Engineer: What surface does this minibinder cover on its target, the NadR/Ttd14 AAA domain-containing protein?

The target sequence is: MRITIIGAHGVGKTTLSKKLSEQLNLPVIHDVVVEAFQKGFEINETTPFETQFWLFAKQLEVEKNTINFVADKCLIDYSVYADVLFDDDRVKSLLSEMIKKNIRYDYVFYLPIEFTIEDDGIRSTNIEFQKKVDERYLELIRDWSIDHTILTGSVEDRLSQAMAKIANSNS

The starting binder, 68 residues long, is: MKYDSEEEKDRALKKLNEFKDIFEEAYEEALDDDDDDDDFFFKDEDGRELLEELIDMVDDYIEEILNQ

Backbone model:
Amino acid sequence: MRITIIGAHGVGKTTLSKKLSEQLNLPVIHDVVVEAFQKGFEINETTPFETQFWLFAKQLEVEKNTINFVADKCLIDYSVYADVLFDDDRVKSLLSEMIKKNIRYDYVFYLPIEFTIEDDGIRSTNIEFQKKVDERYLELIRDWSIDHTILTGSVEDRLSQAMAKIANSNS
Amino acid sequence: MKYDSEEEKDRALKKLNEFKDIFEEAYEEALDDDDDDDDFFFKDEDGRELLEELIDMVDDYIEEILNQ
Repeated sequence: MRITIIGAHGVGKTTLSKKLSEQLNLPVIHDVVVEAFQKGFEINETTPFETQFWLFAKQLEVEKNTINFVADKCLIDYSVYADVLFDDDRVKSLLSEMIKKNIRYDYVFYLPIEFTIEDDGIRSTNIEFQKKVDERYLELIRDWSIDHTILTGSVEDRLSQAMAKIANSNS
Repeated sequence: MKYDSEEEKDRALKKLNEFKDIFEEAYEEALDDDDDDDDFFFKDEDGRELLEELIDMVDDYIEEILNQ
């Protein structure tokens, strides 16, 4: 069983993936960004394209080598971030085609933005980046006709919705 | 794509070569699998063509860095 949780940064994917992993007794695919930080790579809006290629390749390797999992981030997320971060149409097109052809998930759970950081007042550019990324998730889901389930509310609400979706599909 | 030092260029080249190695290794491992009906990565002709185009793109970036 291959489950992924997709959505912009800061929407609660890590917490939900951990809870789903515990409920379903499935291993979590860790975000390869942790390995990148251990190597001293910078991961942000200014991440160089060669670092993005490296992250994509590592994610592909992990998804290839793991039969059953809950993914905190997956190949879909890398296509979205490439579209937002790269200006080179050749890069975007090739990565998009490869990812579209190679995605293989039984369940895709999408977490929309339900809260913003507007109260901080200083991080308006980070809010704009998060919104731009979220808009690209919605476009990609539509354009690729990705079968998905939108999860909303508290962590417990989202967990309940995910578990209900999985239970209904198995019947 | 512009780099301020030889050290930055070398780090970028290393990442791009690691990217190529991961894809090539994954492709060769998929070819060694006896299951022809497996929908695993890069097993069909379209997947092989995409891999070749991606590697060509990466080689173009490597050449660009080396000529900077």

Analyst: It covers a mostly helical face, where the target's hydrophobic F49, F53, W54, L60, L94 and M98 lie among its charged E50, K64, R90 and K101. The binder meets this face mainly with two helices and the loop between them. All structures and binding effects here come from computed models of the complex, and none is measured.

Engineer: Call the best design so far the template, and make each step's replacements on that binder. Is binding up, down or flat after A26→I + F41→S?

Analyst: Up, in the prediction, and both replacements enter the template. The binder's loop residue F41 lies against target L60, K64, L75 and N102. Serine gives that up to sit against target K101 and hydrogen-bond to its backbone, while binder F42 gains target N102. In the first helix, I26 only grazes target L60, as alanine grazes target K64. The loop may settle better, but neither replacement can take sole credit.

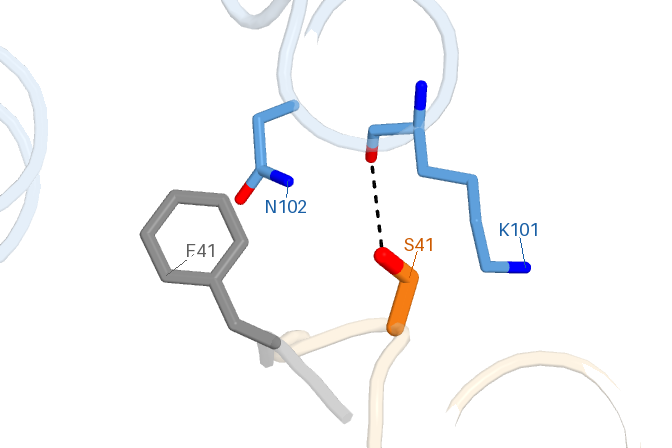
F41→S is shown by target K101 and N102, with the old binder laid onto the new pose, the old side chain gray, the new one orange and target residues blue. These views use one predicted model apiece and draw its polar contacts as dashes; the text follows the consensus of the predictions, so the two can differ.

Engineer: What does K15→S + D37→Q do to the strength of the complex?

Analyst: Nothing notable is predicted, so the template stays. In the first helix, K15 touches target F41, E50 and T51 and hydrogen-bonds to that threonine, whereas serine keeps only E50. In the loop, Q37 loses the aspartate's faint contact with target K64. The lysine's hydrogen bond seems to bring little net benefit.

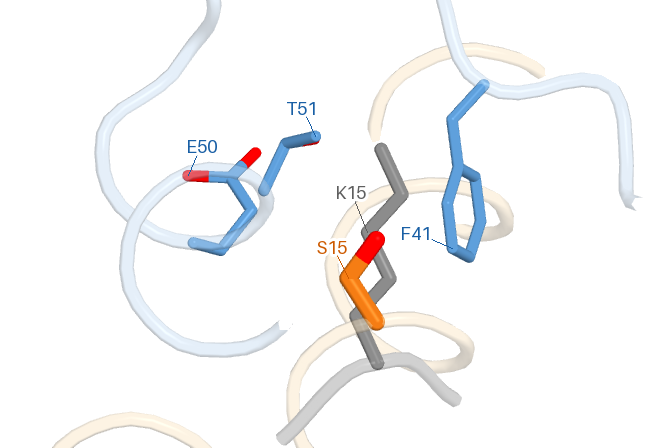
K15→S is shown with target F41, E50 and T51.

Engineer: Does K15→I + L51→Y hurt or help binding?

Analyst: It helps predicted binding, and both are kept. I15 retains target F41 and E50 and trades T51 for W54. In the second helix, Y51 merely brushes target M98, which the leucine rests against. Binder F19 also gains target W54 and F56. A branched hydrocarbon beside aromatic rings is a plausible source of the gain, though it is not tested alone.

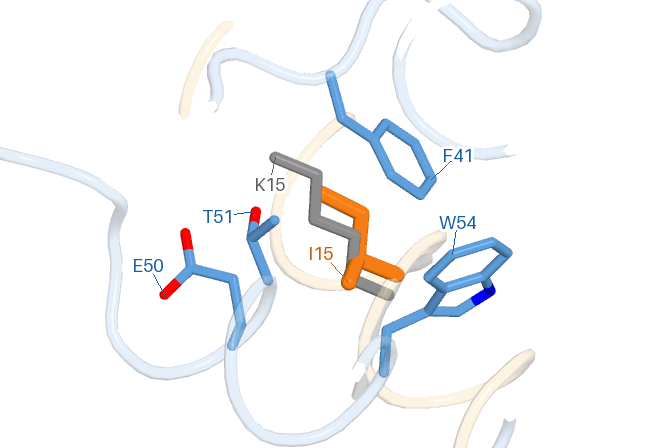
K15→I is shown with target F41, E50, T51 and W54.

Engineer: Does L16→F improve recognition of the target?

Analyst: Yes, modelled recognition improves, and F16 joins the template. Going into this step, the first-helix leucine contacts only target E50, while phenylalanine reaches F49 and F53 as well. Binder V58 also gains target F53, although binder E29 loses its salt bridge to target K64. This replacement stands alone, so it earns the credit. The larger ring probably fills space beside the target's aromatic side chains.

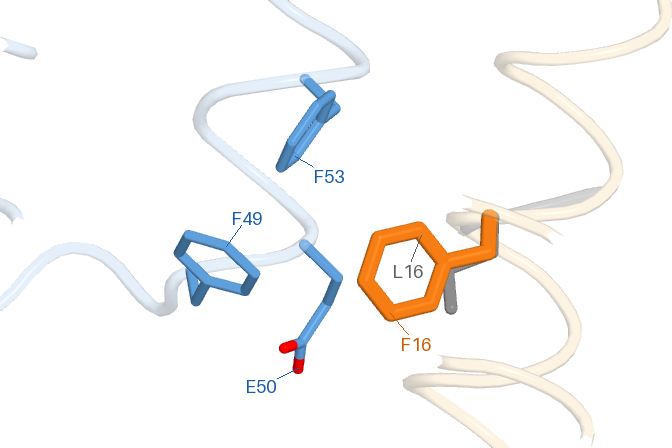
L16→F is shown with target F49, E50 and F53.

Engineer: Up, down or flat after Y3→W + F19→Y?

Analyst: Far down, by prediction, and the template is unchanged. Near the binder's N-terminus, Y3 hydrogen-bonds to target E50, and in the first helix F19 nestles against target F53, W54, F56 and A57. The variant cannot be placed reliably, so its contacts are unknown. Burying a hydroxyl in that hydrophobic patch could be costly, but so could the bulkier tryptophan.

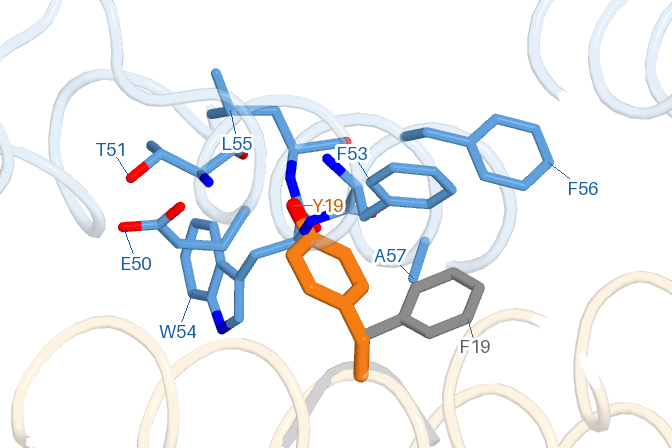
F19→Y is shown near target F53, W54, F56 and A57, with the variant laid onto the earlier design's pose.

Engineer: How does F16→H + F19→M affect the strength of the complex?

Analyst: It is predicted to weaken it greatly, so neither is kept. Together, the two phenylalanines cover target F49, E50, F53, W54, F56 and A57, and without them no trustworthy bound arrangement emerges. Histidine is more polar and methionine has no ring, so the pair presumably matches this aromatic surface poorly.

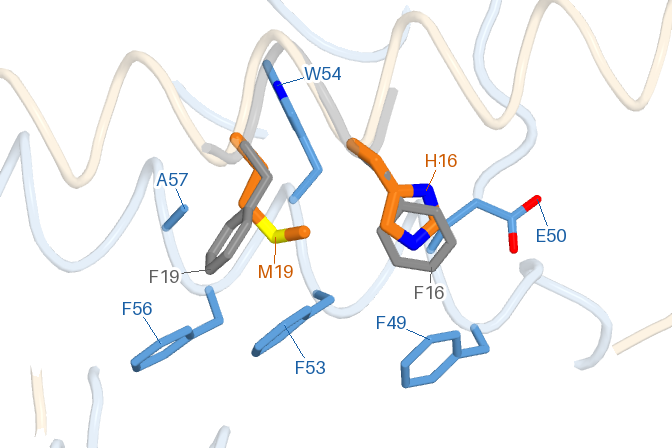
F16→H + F19→M is shown with target F49, E50, F53, W54, F56 and A57.

Engineer: Say whether Y3→F + Y61→S hurts or helps.

Analyst: It hurts computed binding badly, and the template stands. F3 lacks the hydroxyl that tyrosine can offer target E50. In the second helix, S61 removes a side chain that lies on target F49 and V91 and hydrogen-bonds to target D88. The variant's placement is too uncertain to read new contacts from, and either loss could matter.

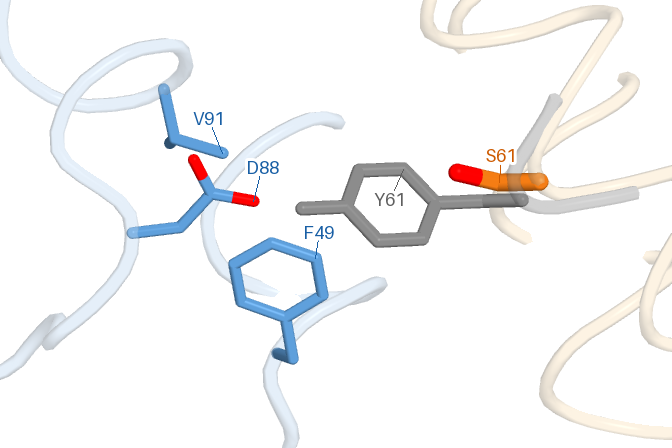
Y61→S is shown with target F49, D88 and V91, the variant laid onto the earlier design's pose.

Engineer: Is the target recognized better with I26→T + Y61→G?

Analyst: No, predicted recognition is far worse, and both are dropped. In the template, I26 leans on target L60, E61 and K64. Threonine is smaller and more polar, while glycine removes the Y61 ring and tends to loosen a helix. Again there is no dependable pose. Losing Y61 is common to this step and the previous one, which makes it a suspect without isolating it.

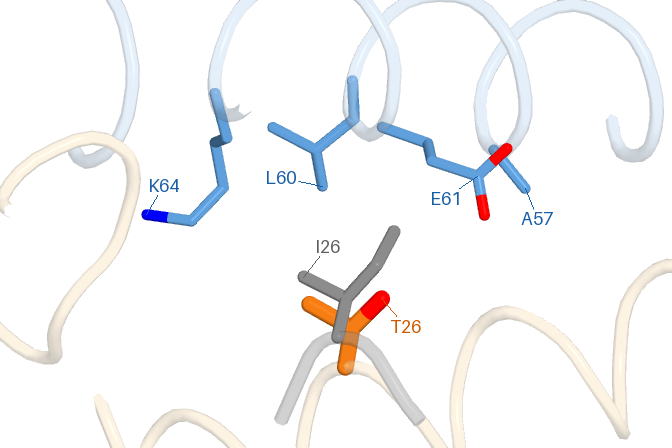
I26→T is shown with target A57, L60, E61 and K64, the variant laid onto the earlier design's pose.

Engineer: Does binding go up, go down or stay flat with F19→M + F42→Y?

Analyst: Sharply down in the model, so the template holds. M19 keeps target F53 and W54 but loses F56 and A57. In the loop, position 42 leaves target M98 and N102 for K64. Despite some gains elsewhere, binder F16 loses target F53 and binder E18 loses its hydrogen bond to target W54. Each variant so far that lacks F19 fares much worse, suggesting that its ring matters, although each carries another replacement.

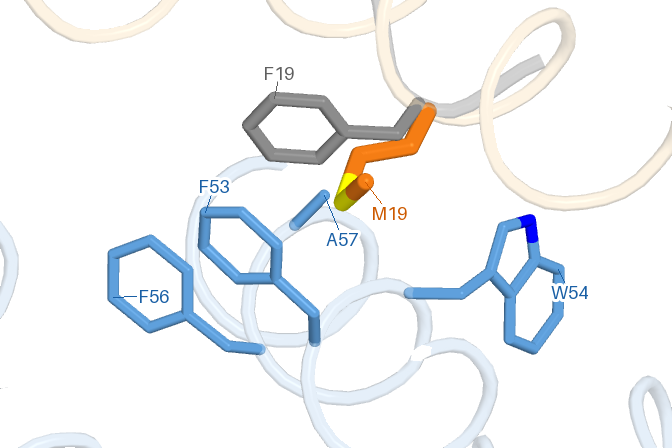
F19→M is shown with target F53, W54, F56 and A57.

Engineer: What does G47→A do to the complex?

Analyst: It weakens it, according to the prediction, and glycine stays. Either residue at this second-helix position only skims target K101. Elsewhere, binder F19 loses target F56, binder F23 trades target M98 for A57, and binder L50 gains target K101. The local contacts do not explain the drop, though the added methyl may shift how the binder sits.

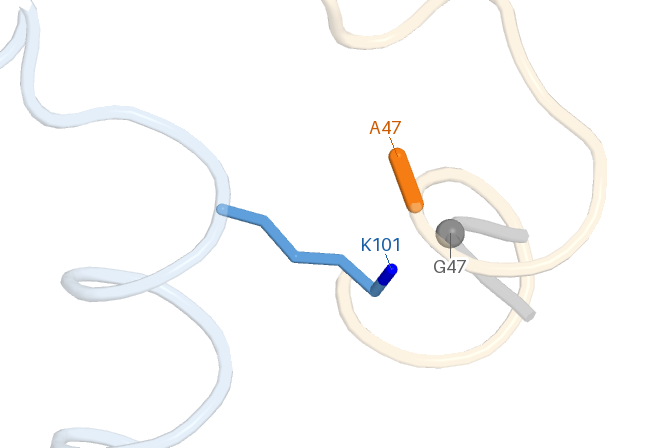
G47→A is shown with target K101.

Engineer: Does F23→M + F42→M help or hurt?

Analyst: It helps modelled binding, and both go into the template. In the first helix, M23 keeps target F56 and L60 and exchanges M98 for A57. M42 stays on target M98 but lets go of N102. Binder I22 gains target E61, while binder Y61 loses target V91. Flexible hydrophobic chains may fit here better than rigid rings, but their separate contributions are unknown.

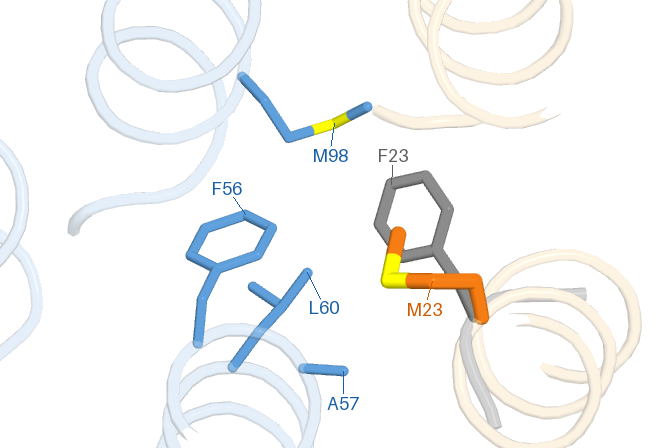
F23→M is shown with target F56, A57, L60 and M98.

Engineer: Does Y3→K + F16→Y confer improved recognition?

Analyst: No, recognition is expected to worsen greatly, and neither is adopted. Position 3 loses its hydrogen bond to target E50, and position 16 loses target F49, E50 and F53. Neither new residue finds a stable contact. With the earlier histidine variant, this suggests that polar rings suit position 16 poorly, but the loss of Y3 may also be responsible.

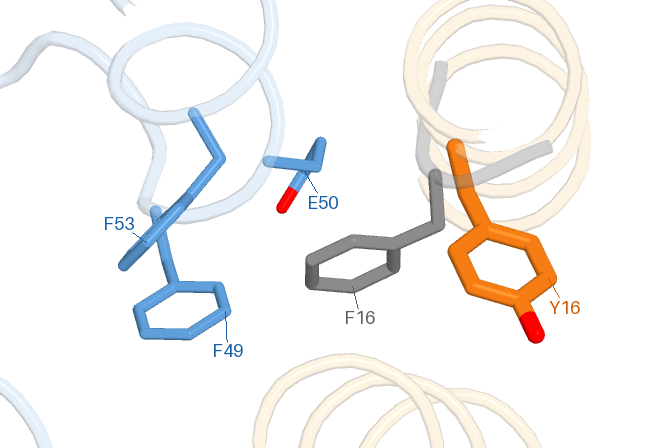
F16→Y is shown with target F49, E50 and F53.

Engineer: Up, down or flat with R11→M + D39→F?

Analyst: Flat, as predicted binding goes, so the template is the same. In the first helix, M11 reaches target F41, where arginine has no lasting contact. In the loop, D39 hardly meets target R104, whereas F39 lies against target R2, E63, K64 and R104. Binder E29 also regains its salt bridge to target K64. The added contacts bring no evident benefit, perhaps because the new ring sits among charged side chains.

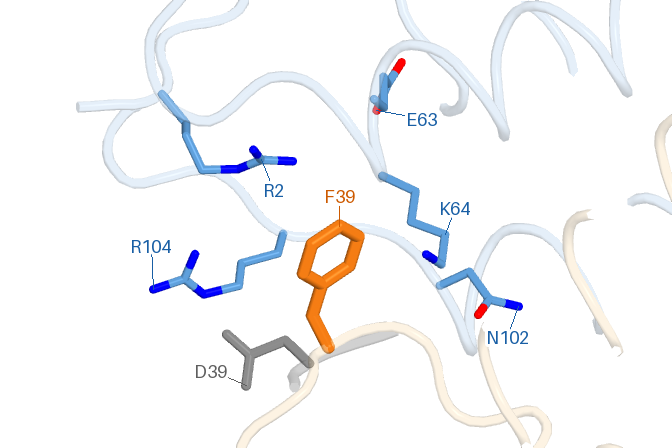
D39→F is shown with target R2, E63, K64, N102 and R104.

Engineer: What happens to the strength of the complex with F40→D + M57→L?

Analyst: Nothing notable in the prediction, and neither is carried forward. The loop's F40 touches target R2, L60, E63, K64 and N102, and aspartate holds none of these. In the second helix, L57 keeps target R90, V91 and L94 but loses F53. As in the previous step, a ring on that largely polar patch seems to be worth less than its contacts suggest.

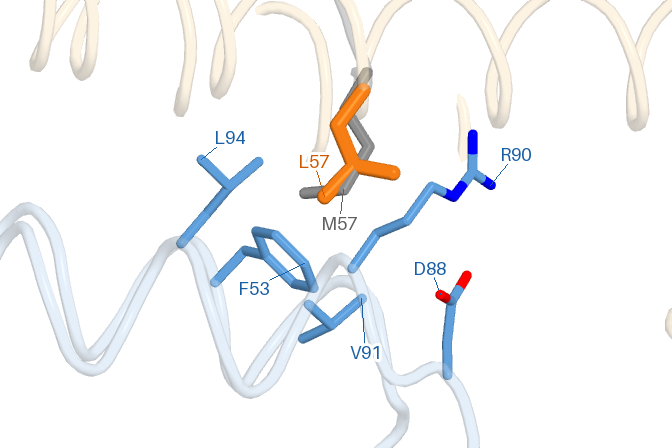
M57→L is shown with target F53, D88, R90, V91 and L94.

Engineer: Say whether E25→R + D38→N helps or hurts.

Analyst: Neither, by the computed result, and the template remains. In the first helix, E25 sits close to the like-charged target E61. Arginine turns that into a salt bridge but comes near the positive target K58, so the effects may cancel. Loop position 38 makes no consistent contact before or after.

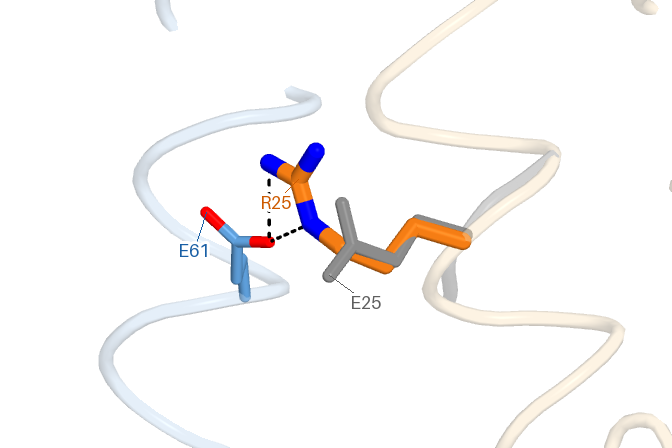
E25→R is shown with target E61.

Engineer: Does Y61→N improve recognition?

Analyst: No, predicted recognition worsens, and tyrosine is retained. In the current template its ring rests on target F49 and F53, while asparagine scarcely reaches F49. This isolates position 61 and agrees with the serine and glycine variants: a large ring is probably needed to cover that hydrophobic surface.

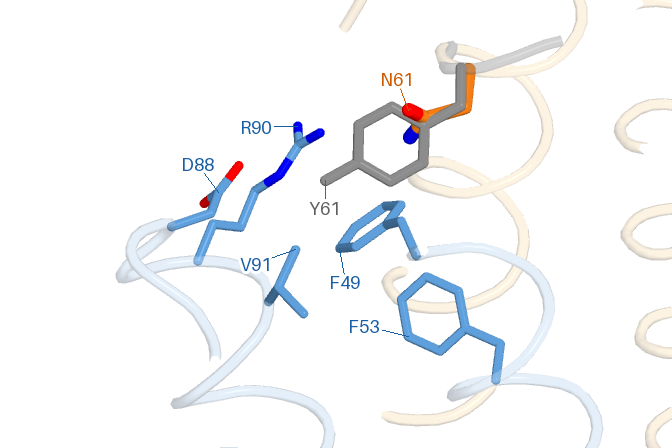
Y61→N is shown with target F49, F53, D88, R90 and V91.

Engineer: Is binding up, down or flat after M57→L alone?

Analyst: Flat in the model, so methionine stays. Leucine again keeps target R90, V91 and L94 and loses F53, while binder Y61 regains target V91. Either aliphatic side chain appears adequate here.

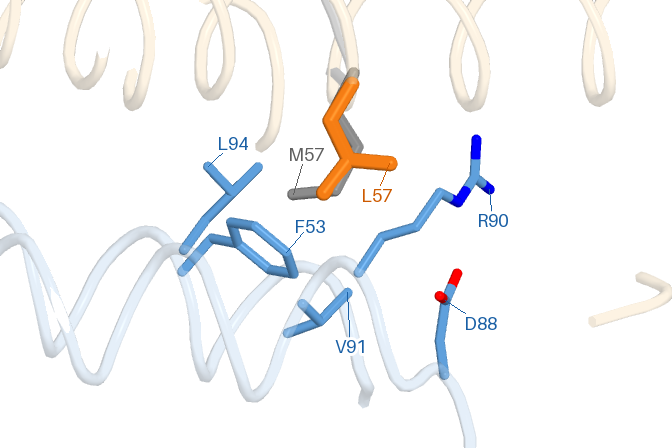
M57→L is shown beside target F53, D88, R90, V91 and L94.

Engineer: Which design is best overall?

Analyst: The one carrying K15→I + L16→F + F23→M + A26→I + F41→S + F42→M + L51→Y. Its interface is modelled with confidence, and it is predicted to bind far better than the starting binder.

Its sequence is: MKYDSEEEKDRALKIFNEFKDIMEEIYEEALDDDDDDDDFSMKDEDGRELYEELIDMVDDYIEEILNQ

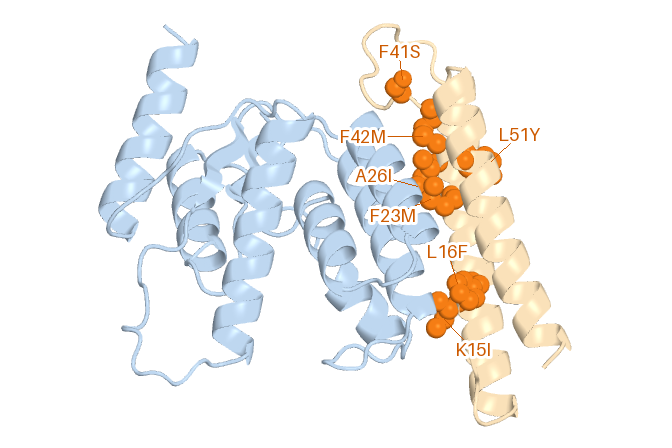
The whole final complex is shown with the target pale blue, the binder pale orange and the side chains that differ from the start as orange spheres.

Engineer: So what does this target want from a binder?

Analyst: The predictions favor hydrophobic cover over target F49, F53, W54 and A57. On the binder, the clearest evidence supports phenylalanine at 16 and tyrosine at 61, with paired replacements also pointing to phenylalanine at 19. Isoleucine at 15 and 26, methionine at 23 and 42, serine at 41 and tyrosine at 51 are favored only as members of pairs. Binder Y3, with its hydrogen bond to target E50, looks worth keeping, and position 57 accepts methionine or leucine.

The predictions argue against small or polar substitutes at binder position 61, alanine at 47 and, less certainly, polar rings at 16 or 19 and methionine at 19. They show little reward for an extra ring or salt bridge on the charged rim, and favor a close nonpolar fit over the target's aromatic patch.